Student: The target is an HxlR-family transcriptional regulator from Actinomycetes. Where does this 78-residue minibinder sit on it?

Target: MTRSRAQDPDVCGVTAAIAVIDGKWKTALLWVLESGPHRPGELRRQLPGLSEKVLTQTLREMEGDGLVHREVYDVRPLKTEYSLTPFGRDLSEALAPLSDWGHRRLERLAAAS

Starting binder: SAADERRARLIRFLVQLAGFRLAREARRRGFSRGEVDSYRGRLERLGRELAATPPSDTVAIVRIAGEVFATLAEIVPD

Tutor: Its first and third helices cover a hydrophobic patch around target Trp31, bordered by charged residues. All structures and binding outcomes here are predictions from modeled complexes, not measurements. Each mutant is compared with the template, the best design so far.

Student: Would Ala73 to Trp hurt how the binder sticks?

Tutor: Yes, it's predicted to hurt badly. Ala73, in helix 3, rests against target Trp25, probably leaving no room for a bulky indole. The mutant has no reliable pose.

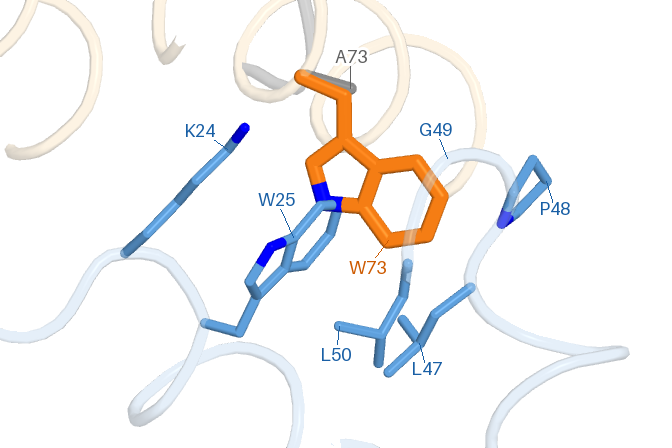
Ala73 (gray) to Trp (orange), overlaid on the template's pose near target Trp25 and Pro48 (blue). Only one of the repeated predictions is pictured each time, with dashes for its possible hydrogen bonds; the description keeps to bonds found in a majority of the models.

Student: Is Arg12 to Lys with Phe13 to Ala likely to gain or lose affinity?

Tutor: Likely to lose a lot. In helix 1, Arg12 pairs with target Asp100, while Phe13 contacts target Ile21, Thr27, Leu95 and Ser99. Alanine may leave a cavity, but the mutant's placement is uncertain and either mutation could be responsible.

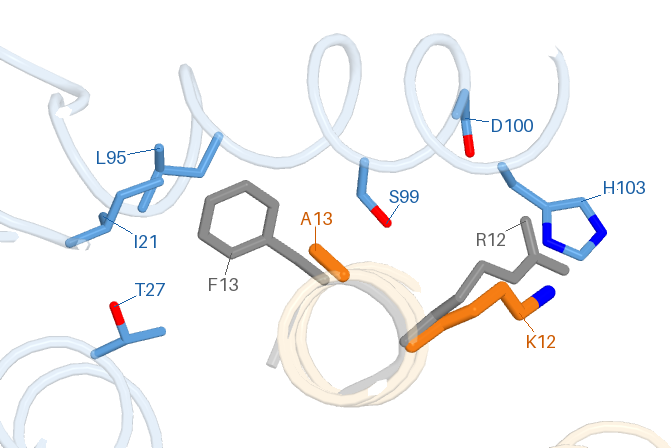
Arg12 to Lys and Phe13 to Ala, with target Ile21, Leu95 and Asp100.

Student: Would Arg7 to Ile with Phe13 to Val make the binder better?

Tutor: Probably not; it looks far worse, with no convincing pose. Arg7 lies against target Trp31 and Glu34 and hydrogen-bonds to the tryptophan's backbone. Isoleucine's side chain cannot make that bond, and valine may underfill Phe13's space.

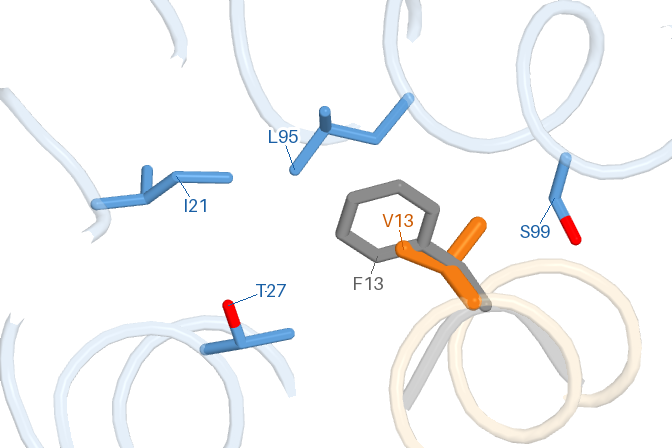
Phe13 to Val, overlaid on the template's pose near target Ile21 and Leu95.

Student: Does Ile11 to Leu strengthen the binder's hold?

Tutor: Yes, predicted binding strengthens greatly. Both side chains touch target Trp31, but binder Leu14 and Ile61 now join in, and binder Leu72 reaches target Trp25. Moving the side chain's branch may let its neighbors settle better, despite some lost contacts at binder Arg7 and Phe13. This becomes the template.

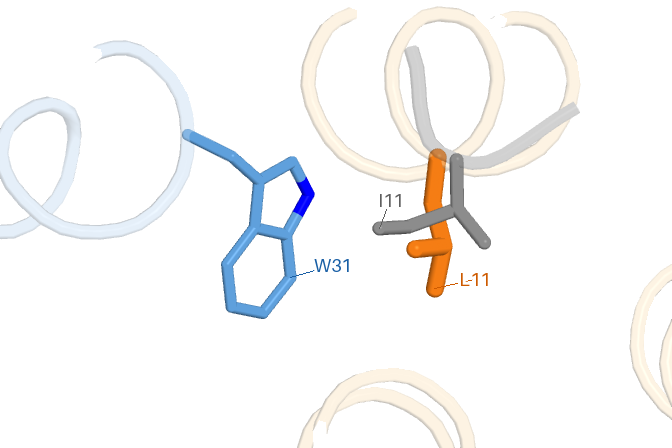
Ile11 to Leu beside target Trp31.

Student: What happens if Ile61 changes to Asn?

Tutor: Predicted binding decreases. Ile61 packs against target Trp31 from helix 3, whereas asparagine only grazes it. A polar amide seems a poorer partner for that ring.

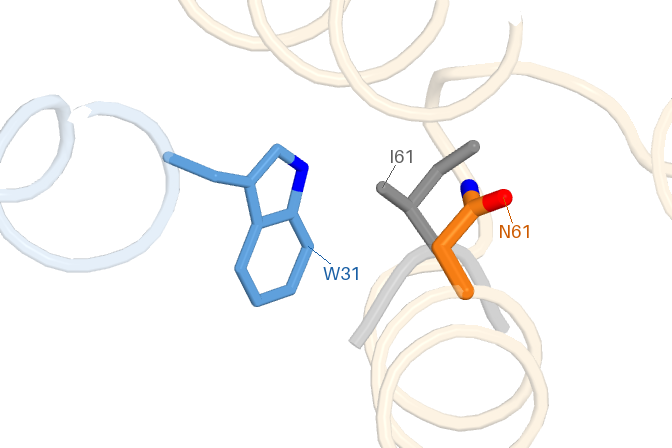
Ile61 to Asn beside target Trp31.

Student: Would Ala65 to Ile hurt?

Tutor: Yes, it's predicted to hurt severely. Ala65 also faces target Trp31, and the mutant finds no dependable pose. The gap probably fits a methyl group but not a branched chain.

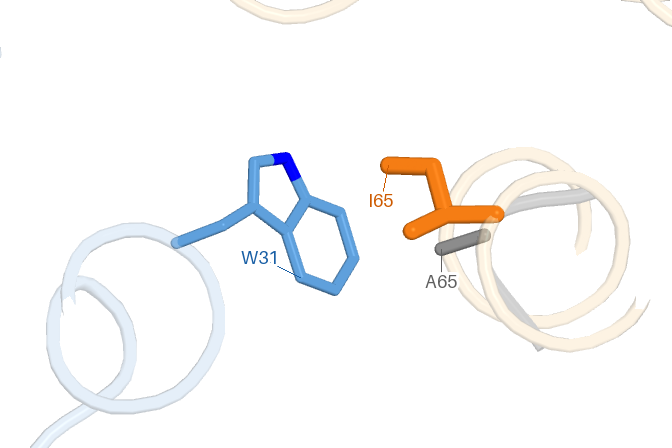
Ala65 to Ile, overlaid on the template's pose beside target Trp31.

Student: How would you assess affinity for Arg6 to Thr with Arg21 to Glu?

Tutor: It's likely to fall. Thr6 touches target Ser92 and Glu93 but lacks arginine's salt bridges to target Glu34 and Glu93. Glu21 gives up hydrogen bonds to the target backbone from Ile21 through Lys24. Either loss could matter.

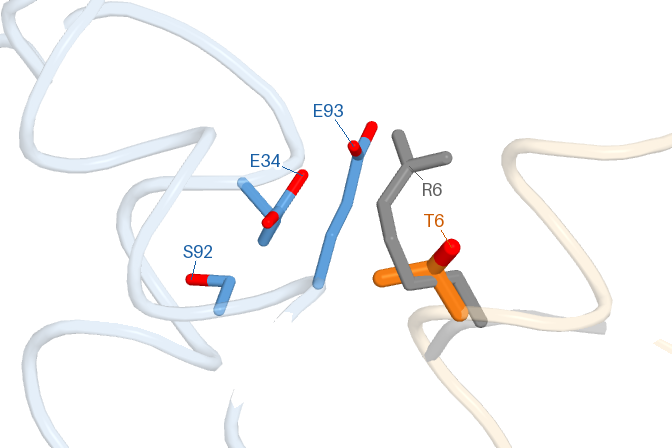
Arg6 to Thr, with target Glu34, Ser92 and Glu93.

Student: Would Arg9 to Ile improve the binder?

Tutor: Probably not; it looks much worse. Isoleucine keeps the contact with target Ala96 but loses target Pro97 and the salt bridge to target Asp100. That suggests arginine's charge and reach matter here.

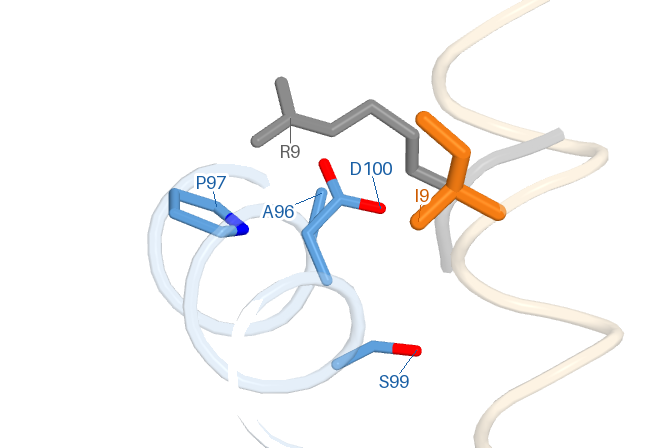
Arg9 to Ile, with target Ala96, Pro97 and Asp100.

Student: Does Leu17 to Ile with Ile61 to Val tighten binding?

Tutor: No, predicted binding weakens. Residue 17 still meets target Ile21, but the shorter Val61 hardly reaches target Trp31, and binder Arg21 loses some bonds to the target backbone. Neither mutation can be blamed alone.

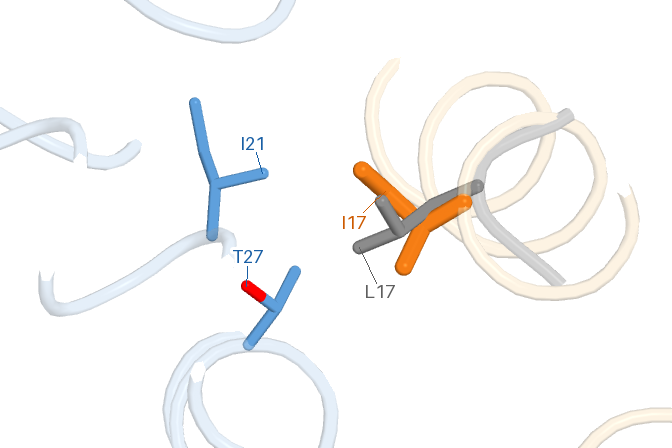
Leu17 to Ile, with target Ile21 and Thr27.

Student: Suppose I introduce Arg7 to Asn and Arg12 to Asn. What happens?

Tutor: Expected binding drops sharply, and no clear pose emerges. Short, neutral asparagines probably cannot replace Arg7's packing along target Trp31 and Glu34 or Arg12's salt bridge to target Asp100.

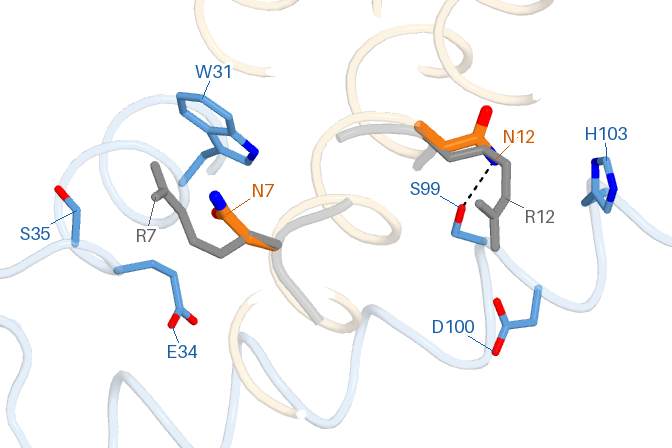
Arg7 to Asn and Arg12 to Asn, with target Trp31, Glu34 and Asp100.

Student: Would Arg9 to Leu with Pro77 to Glu hurt?

Tutor: Yes, the predicted loss is large. Leu9 touches target Ala96 and bonds through its backbone to target Ser99, but the bridge to target Asp100 is gone again. That is the likelier cause, since loop residue 77 only brushes target Lys24 either way.

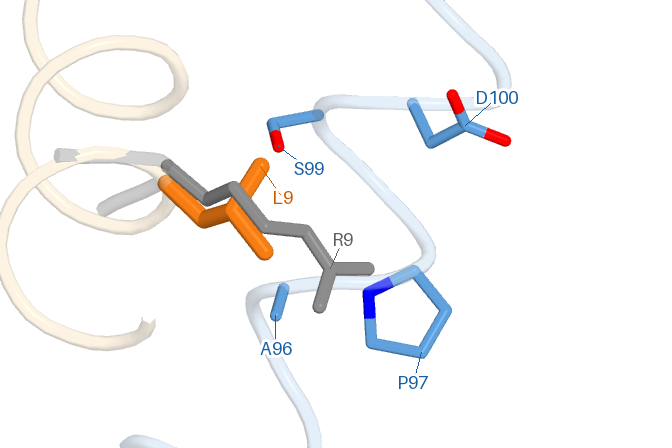
Arg9 to Leu, with target Ala96, Ser99 and Asp100.

Student: Should Ala3 to Gln with Leu10 to Ile gain or lose affinity?

Tutor: It's likely to gain. Ala3 has no steady contact, whereas the longer, polar Gln3 hydrogen-bonds to the backbone of target Glu34. Ile10 keeps target Trp31 and Leu95 and adds Ala96 beside them. Either may help, and both enter the template.

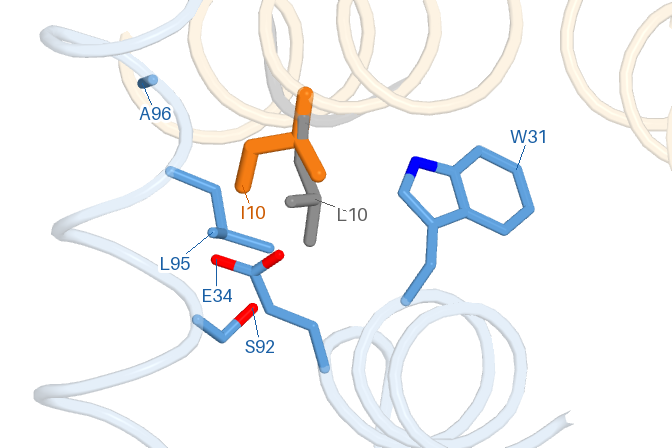
Leu10 to Ile, with target Trp31, Leu95 and Ala96.

Student: Would Phe13 to Gln with Phe69 to Leu be better?

Tutor: Probably not; it looks far worse and cannot be placed reliably. Phe13 sits among target Ile21, Leu95 and Leu98, and Phe69 among target Ala28, Trp31 and Leu47. Adding polarity to one hydrophobic cluster while shrinking the other may undermine both.

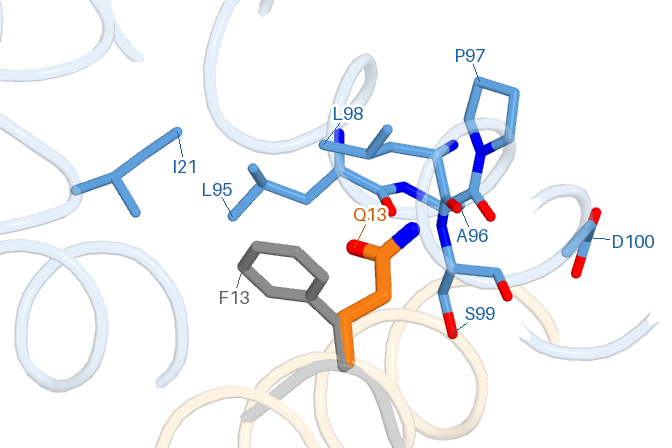
Phe13 to Gln, overlaid on the template's pose near target Ile21, Leu95 and Leu98.

Student: Does Phe69 to Met strengthen the hold?

Tutor: No, modeled binding gets much weaker. Methionine retains target Ala28 and Leu47 but misses target Trp31. A flexible chain apparently cannot span that surface as the broad ring does.

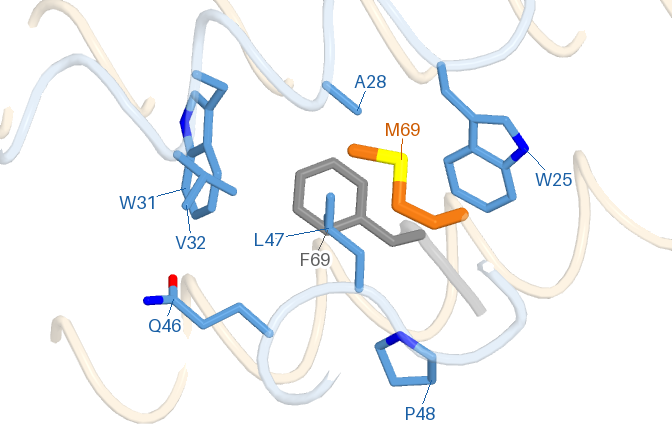
Phe69 to Met, with target Ala28, Trp31 and Leu47.

Student: What happens with Phe13 to Leu and Val62 to Ala?

Tutor: Predicted binding increases, so both join the template. Leu13 keeps only target Leu98 of the ring's partners, and residue 62 scarcely meets target Trp31 in either form. Binder Arg6 regains its bridge to target Glu93, but binder Leu11 and Ile61 lose their packing against target Trp31. The contacts don't readily explain the gain.

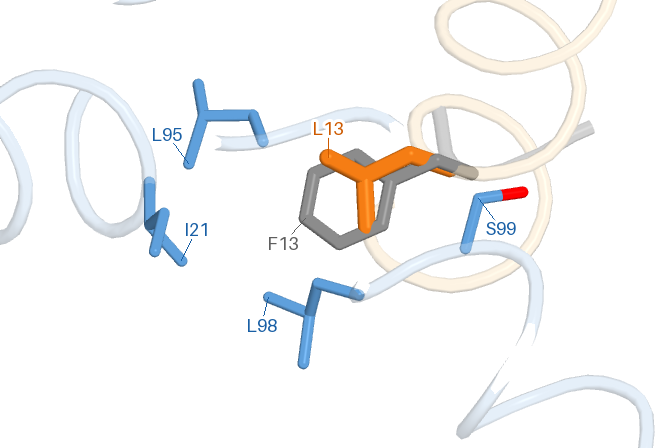
Phe13 to Leu, with target Ile21, Leu95 and Leu98.

Student: Would Leu14 to His with Val76 to Asp hurt?

Tutor: Yes, it's predicted to hurt greatly, leaving no trustworthy pose. Leu14 nestles against target Thr27 and Ala28, and loop residue Val76 against target Lys24. Polar replacements may spoil either contact.

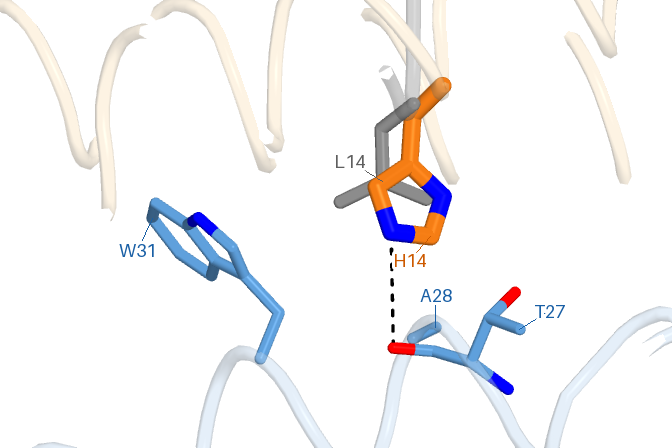
Leu14 to His, with target Thr27, Ala28 and Trp31.

Student: Is Val76 to Gln with Pro77 to Leu likely to gain or lose affinity?

Tutor: Likely neither; affinity probably holds. Gln76 still packs against and hydrogen-bonds to target Lys24, while Leu77 loses only proline's marginal touch. Binder Leu72 and Asp78 shed some contacts without apparent net cost. The template stays.

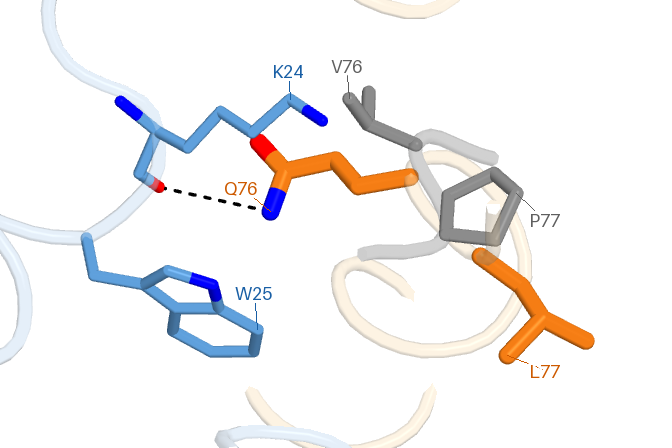
Val76 to Gln and Pro77 to Leu, with target Lys24 and Trp25.

Student: Which design ranks highest overall?

Tutor: The one carrying Ala3 to Gln, Leu10 to Ile, Ile11 to Leu, Phe13 to Leu and Val62 to Ala. It is predicted to bind far better than the start, with a confidently modeled interface.

Its sequence: SAQDERRARILRLLVQLAGFRLAREARRRGFSRGEVDSYRGRLERLGRELAATPPSDTVAIARIAGEVFATLAEIVPD

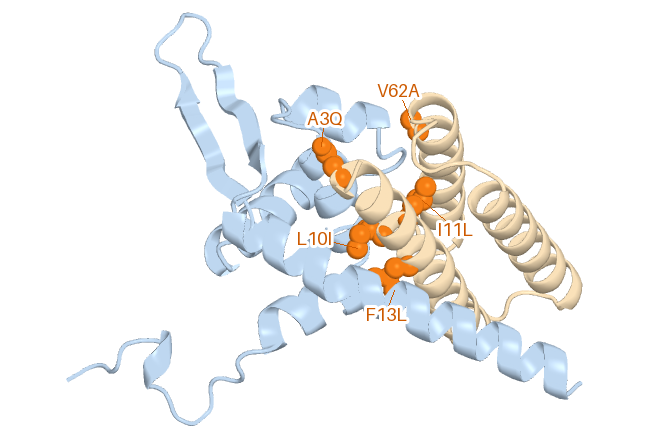
The final complex, with the target pale blue, the binder pale orange and the mutated side chains as orange spheres.

Student: So what does this target want from a binder?

Tutor: The predictions favor closely fitted hydrophobic packing around target Trp31 and Trp25. On the binder, that means aromatic Phe69, small alanines at 65 and 73, leucine over isoleucine at 11, and isoleucine over asparagine at 61. Ile10, Leu13 and Leu14 also suit the interface, though their evidence comes from paired mutations.

Around that core, they favor binder arginines: Arg9 especially, with Arg12, at target Asp100; Arg6 at target Glu34 and Glu93; and Arg7 and Arg21 at the target backbone, where binder Gln3 may help too. They argue against bulk at 65 or 73, losing the ring at 69 or the charge at 9, and, less certainly, polar residues at 13 or 14 or anything smaller than leucine at 13.